# Tuning a minibinder against an archaeal ACT domain

The target is an ACT domain-containing protein from unclassified Candidatus Micrarchaeota.

Target sequence: MENNTVTVITRDRAGLLSEIASLLAEKGVNIDSISLNIKARNAVIQITTSSLRRAKTVLRAKGFKPLDANVLVVTVKDKAGELARLSARLEDSGVRIKRLHLVSKSGGQAVMAFETSDNARARRLLK

Starting minibinder: MEINIEFVKDKKGFLEIADELKKRFKNDEAYKKVEKIVKEVGKTDSQKVSIKFIKLFEKLEKEQ

In silico complex, binder last:
Amino acid sequence: MENNTVTVITRDRAGLLSEIASLLAEKGVNIDSISLNIKARNAVIQITTSSLRRAKTVLRAKGFKPLDANVLVVTVKDKAGELARLSARLEDSGVRIKRLHLVSKSGGQAVMAFETSDNARARRLLK
Amino acid sequence: MEINIEFVKDKKGFLEIADELKKRFKNDEAYKKVEKIVKEVGKTDSQKVSIKFIKLFEKLEKEQ
């Protein structure tokens, strides 16, 4: 892992972005950037910081489950074979899947977090 | 919806954030609130100013 990004994926709610930013700042974490992407009622928050280990510790203490990677989060159809199809599409195109995490299932859809060898290319392939 | 906020340390960076918020929300109330935060640049800790912009964004998004 060559980047300094931590990802929090949690149920979306009002004020979440400022809550996380304020928490990290209060505990002395220097934030370089923070982003929010909402997918199927889940908030995907990515924080870039030079204080990665401290950020993770602070987030865990508050009940969040930080991911130690820059992940691609997508919503997929929750039906038999769909994950296998998407995974094969990535592998056939030369994009390796390093880690895969099921974030949530709701309304016939699943939110998945992919750590890949090339997240930018993976994002284009999974559109 | 996707939002990406850089925590900048100089006035130029904060003016760019302010301009982006004005373009996104395009109303007199938003404009006035953004300018209030801009006046704090250089007078308040830069990380606190960034968080104030985040709080303003969240409030304005909720009001749309």
């Amino acid at each position: 892992m060559e980047n300094n990004t931590v990802t929090v994926i949690t149920r979306d709610r009002a004020g979440l972005l400022s809550e996380i930013a304020s928490l990290l700042a209060e505990k002395g974490v220097n934030i370089d950037s923070i982003s929010l992407n909402i997918k199927a009622r889940n908030a995907v928050i990515q924080i870039t910081t030079s204080s990665l280990r401290r950020a993770k510790t602070v987030l865990r203490a508050k009940g969040f489950k930080p991911l130690d990677a820059n992940v691609l989060v997508v919503t997929v159809k929750d039906k038999a074979g769909e994950l296998a199809r998407l995974s094969a599409r990535l592998e056939d195109s030369g994009v390796r899947i390093k880690r895969l995490h099921l974030v949530s299932k709701s309304g016939g859809q699943a939110v998945m977090a992919f750590e890949t060898s090339d997240n930018a290319r993976a994002r284009r392939l999974l559109k | 919806m996707e939002i990406n906020i850089e925590f900048v340390k100089d006035k130029k960076g904060f003016l760019e954030i302010a301009d982006e918020l004005k373009k996104r929300f395009k109303n007199d109330e938003a404009y006035k609130k953004v300018e209030k935060i801009v006046k704090e640049v250089g007078k308040t800790d830069s990380q606190k100013v960034s968080i104030k912009f985040i709080k303003l964004f969240e409030k304005l998004e909720k009001e749309q």

All structures and binding effects described here are computed, not measured.

## 1. I3V

Binder I3, on the first strand, packs against target L36 and pairs with its backbone. With valine there, predicted affinity rises, and this variant becomes the current lead. V3 keeps the backbone hydrogen bonding but loses the packing, so the contacts do not explain the gain.

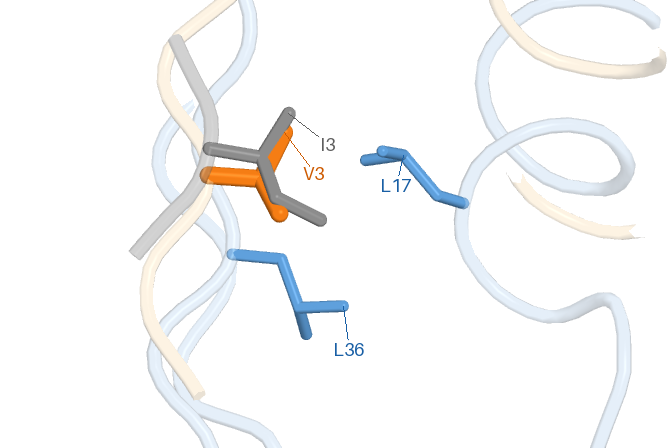
I3V near target L17 and L36, with the old side chain in gray, the new one in orange and target residues in blue. Each close-up shows one of several predicted models, with close polar atoms joined by dashes; the text follows the consensus of the predictions, so the two can differ.

## 2. K55E

K55, on the binder's third helix, rests against target S18. The predicted effect of glutamate is negative. E55 only grazes target S18 and S22, although binder E58 gains packing on L17. Lysine's longer chain may reach this surface better, or the reversed charge may be unfavorable.

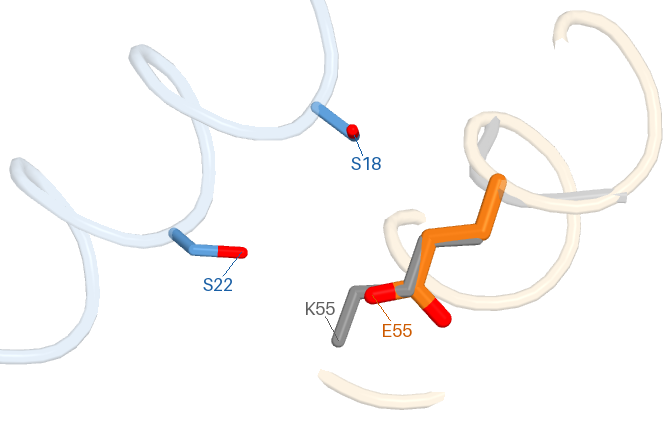
K55E beside target S18 and S22.

## 3. I5L + K9I

Binder I5 pairs with the backbone of target I34, while K9, in the following loop, has no steady contact. Predicted affinity falls sharply, and no reliable binding pose emerges. Leucine favors strands less than isoleucine does, which could matter, but the K9 substitution may equally be responsible.

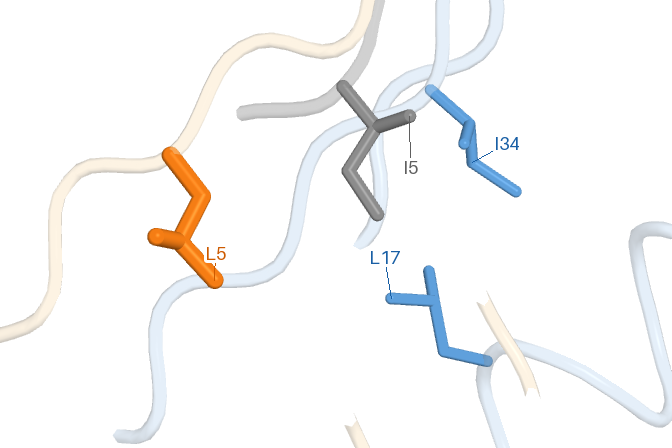
I5L near target L17 and I34, with the variant laid onto the earlier design's pose.

## 4. E6D + E58K

The binder's strand residue E6 just brushes target D32 and S33. E58, on its third helix, packs on target G15 and S18 and hydrogen-bonds to S18 and the backbones of L17 and S18.

The predicted effect is strongly negative, leaving the pose uncertain. A carboxylate suits the exposed backbone NH groups at the start of a target helix, and lysine cannot accept their hydrogen bonds. That makes E58K the likelier cause, though it is not isolated here.

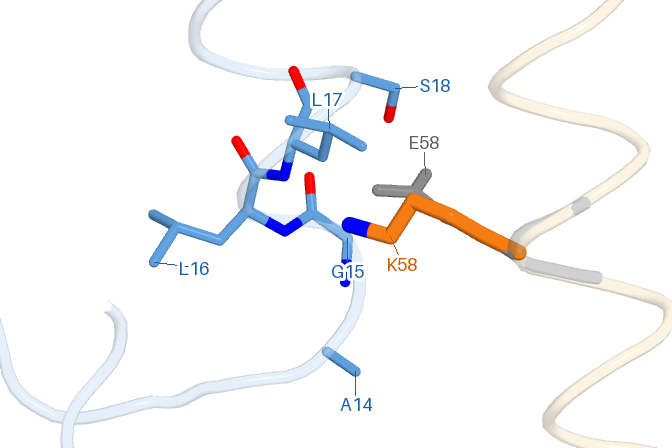
E58K near target A14, G15, L16, L17 and S18, with the variant laid onto the earlier design's pose.

## 5. I51Q

Binder I51, also on the third helix, sits against A21 of the target helix. With this substitution alone, predicted affinity falls steeply and the binder has no dependable placement. Glutamine probably puts a polar amide where the target's small methyl group favors a nonpolar partner.

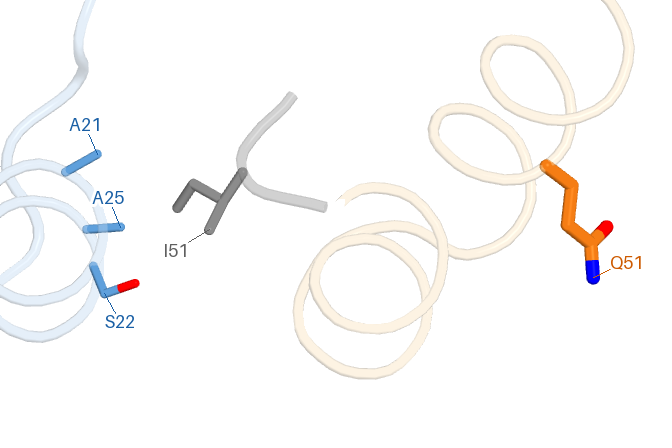
I51Q near target A21, S22 and A25, with the variant laid onto the earlier design's pose.

## 6. V3F + E58S

Binder V3 pairs with the backbone of target L36, and E58 caps the target helix at L17 and S18. The pair has a large negative predicted effect, and no convincing complex forms. Serine is probably too short to replace glutamate, and phenylalanine may crowd the strand; either could account for the loss.

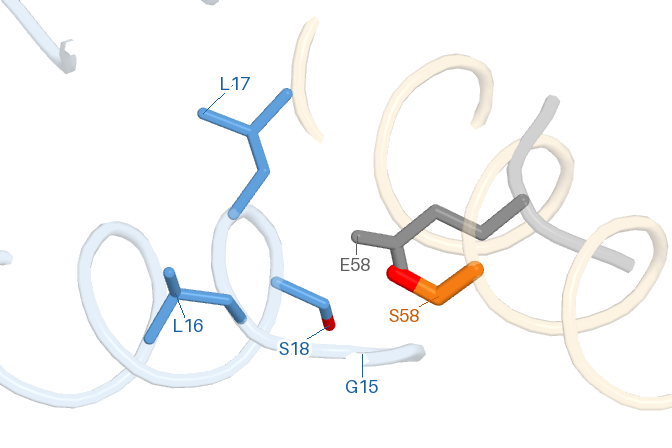
E58S beside target G15, L16, L17 and S18.

## 7. V3A + I5T

Binder V3 and I5 pair with the backbones of target L36 and I34, respectively. Predicted affinity falls a long way.

The strand slides by two residues, so A3 pairs with target I38, T5 with L36 and F7 with I34. Binder N4 and K9 gain hydrogen bonds to target N37 and N30, while M1 and E2 lose their contacts. The new bonds may not make up for smaller, less hydrophobic side chains along the strand.

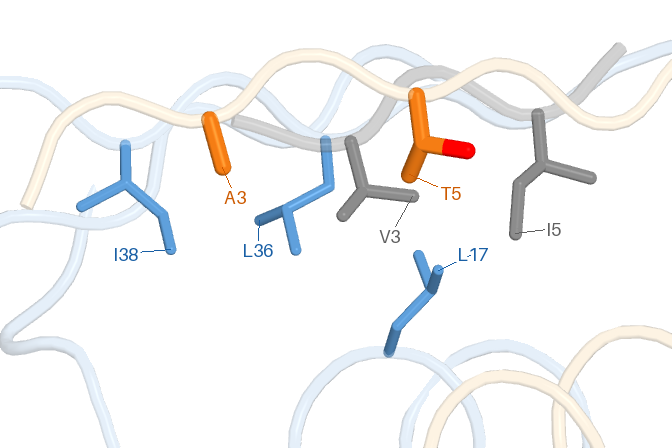
I5T and V3A near target L17, L36 and I38, with the old binder laid onto the new pose.

## 8. E6P + I51V

Binder E6 lightly touches target D32 and S33, and I51 packs on A21. Predicted affinity is essentially unchanged, so the current lead stays.

P6 remains peripheral, and V51 packs on target A21 and S22. Binder E58 gains packing on L17 as Q47 loses it on A25. Unlike glutamine, valine keeps position 51 nonpolar, which probably explains why it is tolerated.

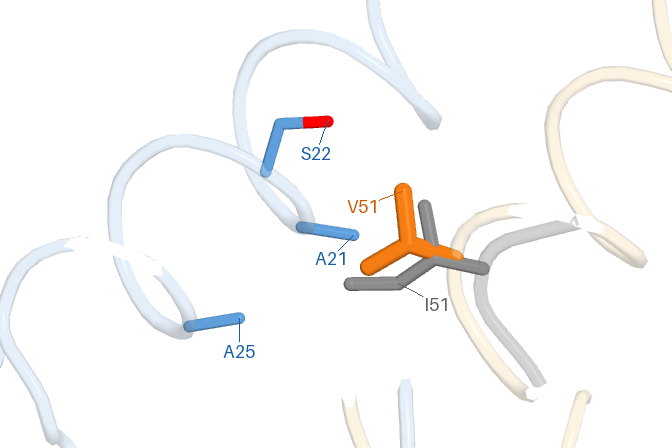
I51V beside target A21, S22 and A25.

## 9. V3G + E6K

Binder V3 hydrogen-bonds to the backbone of target L36, with E6 at the fringe near D32 and S33. Here the predicted effect is negative. G3 keeps the pairing and K6 stays marginal, but binder M1 loses its hold on target I38. Flexible glycine may fray the end of the strand, although E6K could contribute.

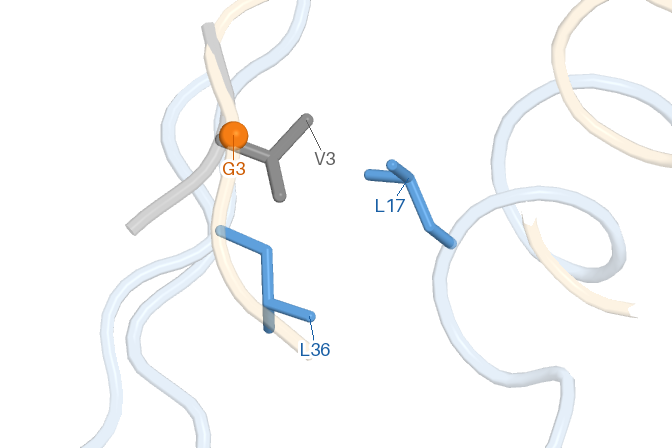
V3G near target L17 and L36.

## 10. E2Q + Q47F

E2, on the binder's strand, packs on target N37. Q47, on its third helix, packs on A25 and hydrogen-bonds to the backbones of V29 and I31. Predicted affinity falls heavily, with no trustworthy pose. Phenylalanine cannot make those bonds and may be too bulky beside the target loop, but E2Q cannot be ruled out.

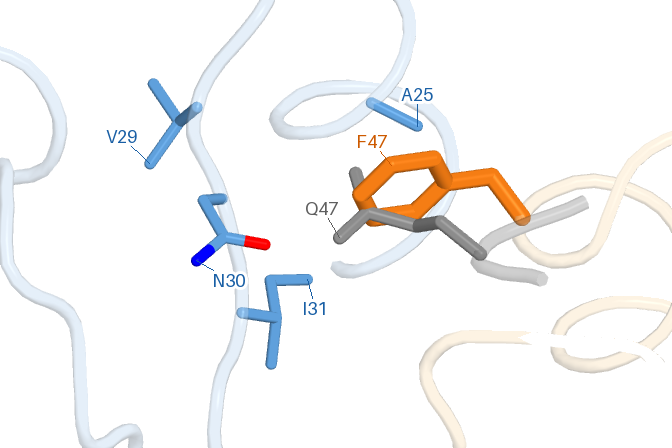
Q47F beside target A25, V29, N30 and I31.

## 11. F7M

F7, on the binder's strand, packs on target I31, D32 and I34 and pairs with the backbone of D32. Methionine has a strongly negative predicted effect, and the binder finds no well-defined position. Hydrophobicity alone seems insufficient: a flexible chain probably cannot fill this space as a flat ring does.

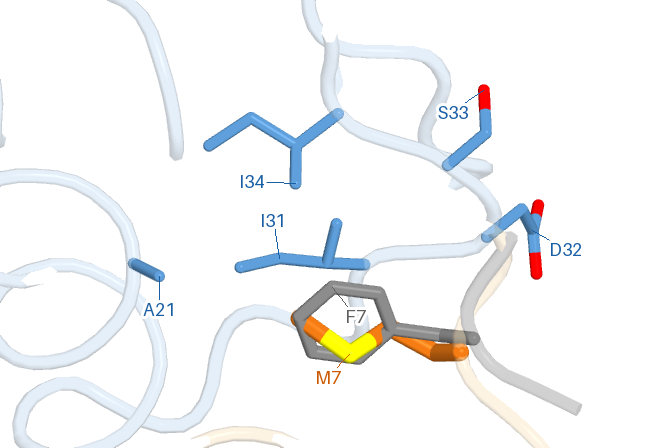
F7M beside target A21, I31, D32, S33 and I34.

## 12. F7Y

This substitution adds a hydroxyl to the same binder ring, which lies against target I31, D32 and I34. Predicted affinity falls sharply, and the pose is unresolved. The site may lack room or a hydrogen-bond partner for the hydroxyl. Together with F7M, this suggests a close fit to phenylalanine.

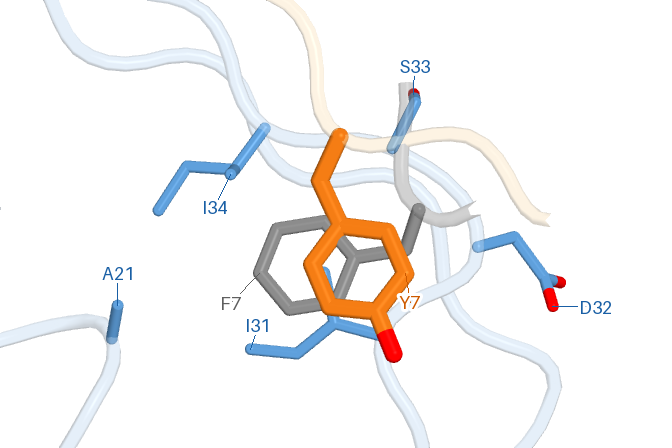
F7Y beside target A21, I31, D32, S33 and I34.

## 13. E58Y

Binder E58, which hydrogen-bonds to target L17 and S18, now changes on its own. The predicted effect is large and negative, with no credible binding arrangement. This isolates position 58 and supports the idea that the start of the target helix needs a carboxylate, which tyrosine, lysine and serine all lack.

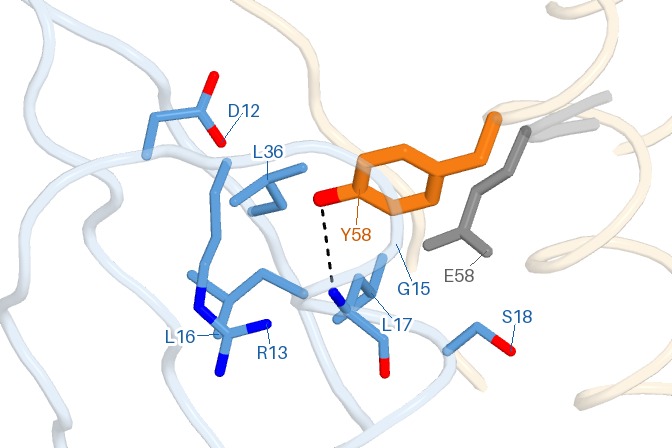
E58Y near target D12, R13, G15, L16, L17, S18 and L36.

## 14. E6Q + S50M

Binder E6 skims target D32 and S33, while S50, on the third helix, makes no consistent contact. Predicted affinity rises, and both substitutions join I3V in the current lead.

Q6 packs on target S35 and M50 on I31. The pose also shifts: binder V3, I5 and F7 now pair with target I38, L36 and I34, and N4 packs on N37, while M1 and E2 give up their hold. Methionine plausibly adds hydrophobic coverage, and glutamine removes a negative charge near target D32, but neither can be credited alone. Variant 7 shares this strand register, so the shift itself does not ensure a gain.

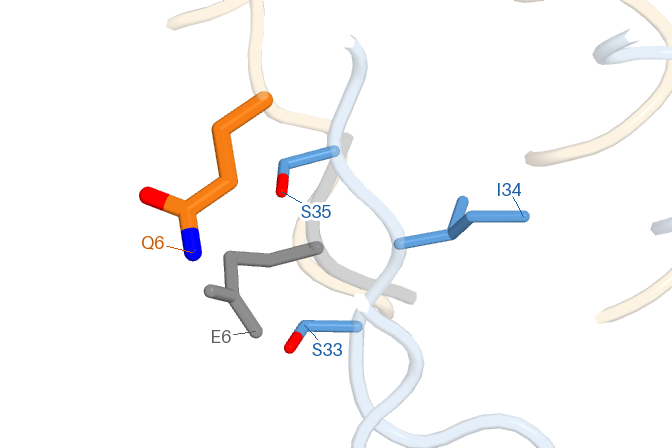
E6Q near target S33, I34 and S35, with the old binder laid onto the new pose.

## 15. F7R + M50F

In the current lead, binder F7 packs on target L17 and I34 and pairs with the I34 backbone, while M50 covers I31. Predicted affinity falls drastically, and no pose is well supported. Arginine's charge likely suits this nonpolar patch poorly, though a rigid ring at position 50 could also interfere.

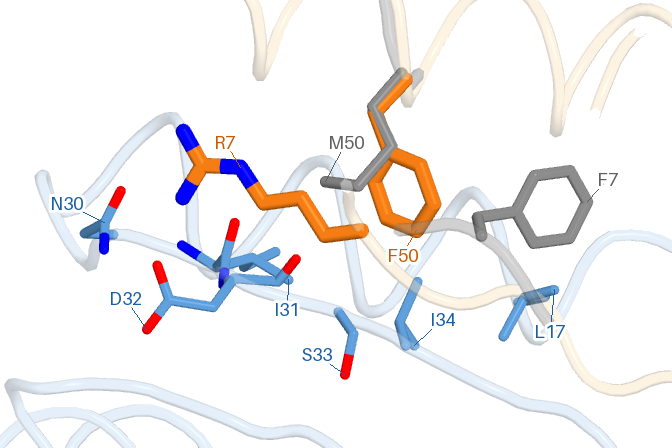
F7R and M50F near target L17, N30, I31, D32, S33 and I34, with the variant laid onto the earlier design's pose.

## 16. M1Q

The binder's terminal M1 now makes only glancing contact with target I38. The predicted effect is neutral, and the substitution is not kept. Q1 has no lasting contact, consistent with the terminus lying outside the shifted interface.

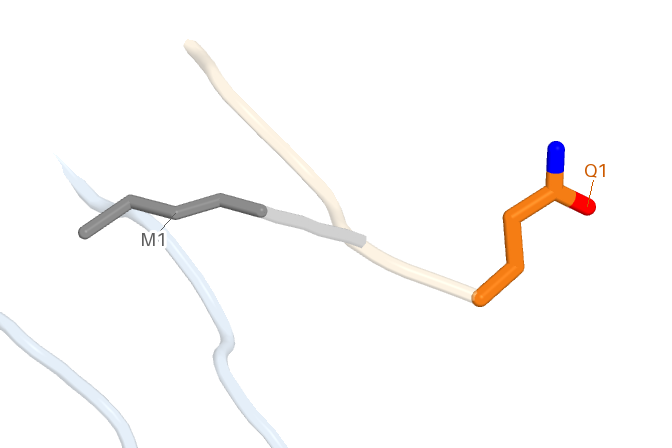
M1Q, with the old binder laid onto the new pose and no target residue close enough to draw.

## 17. I5V + Q47V

Binder I5 pairs with target L36. Q47 packs on target A25 and I31 and hydrogen-bonds to the V29 and I31 backbones. Predicted affinity holds about level, leaving the current lead in place.

V5 keeps the pairing, V47 scarcely reaches A25, and binder V8 gains packing on target S33. The Q47 hydrogen bonds therefore look dispensable in this setting, and their loss may not be what hurt variant 10.

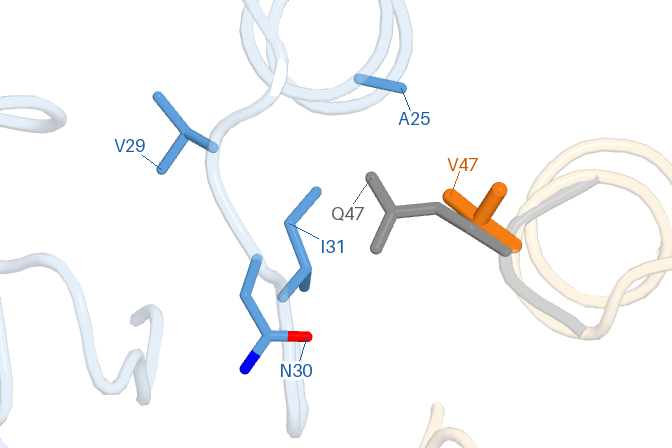
Q47V beside target A25, V29, N30 and I31.

## 18. V3P + I5A

Binder V3 packs on target I38 and pairs with its backbone, while I5 pairs with L36. The predicted effect is negligible, and neither substitution is carried forward. Proline, lacking a backbone NH, loses the pairing but still packs on I38, and A5 stays paired with L36. In this pose, the start of the strand seems fairly forgiving.

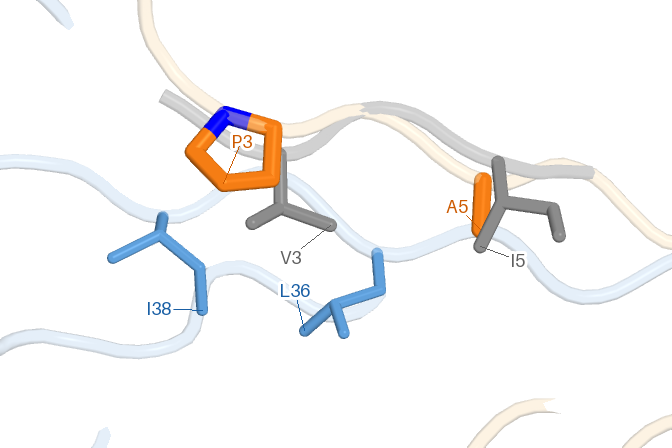
V3P and I5A beside target L36 and I38.

## The final design and what this target wants

The best design is variant 14, carrying I3V + E6Q + S50M. Its predicted affinity is far above that of the start, and its modelled interface is confident.

Final sequence: MEVNIQFVKDKKGFLEIADELKKRFKNDEAYKKVEKIVKEVGKTDSQKVMIKFIKLFEKLEKEQ

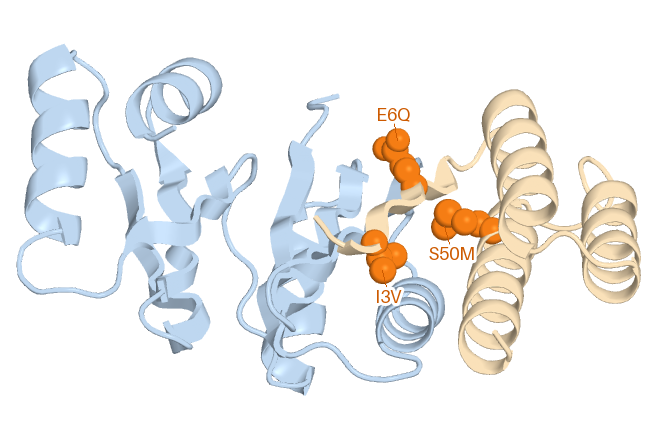
The final complex, with the target in pale blue, the binder in pale orange and side chains that differ from the start as orange spheres.

The predictions favor a binder that lays a strand along the target's edge strand and a helix against its helix. Binder V3, I5 and F7 pair with target I38, L36 and I34, and K9 extends the hydrogen bonding to N30, I31 and D32. Along the binder helix, M50 covers target I31, I51 meets A21, I54 packs on L17 and S18, and K55 rests on S18.

The clearest predicted preferences are phenylalanine at binder position 7, glutamate at 58 to cap the target helix, and a branched nonpolar residue at 51. Q6 and M50 are favored as a pair. In the final pose, positions 1, 3, 5 and 47 tolerate the substitutions tried, although several changes at 3, 5 and 47 accompany losses in the earlier lead.

The predictions argue against methionine or tyrosine at binder position 7, glutamine at 51, glutamate at 55 and giving up the carboxylate at 58. Arginine at 7, glycine at 3 and phenylalanine at 3, 47 or 50 also look risky, but each is tested only alongside another substitution.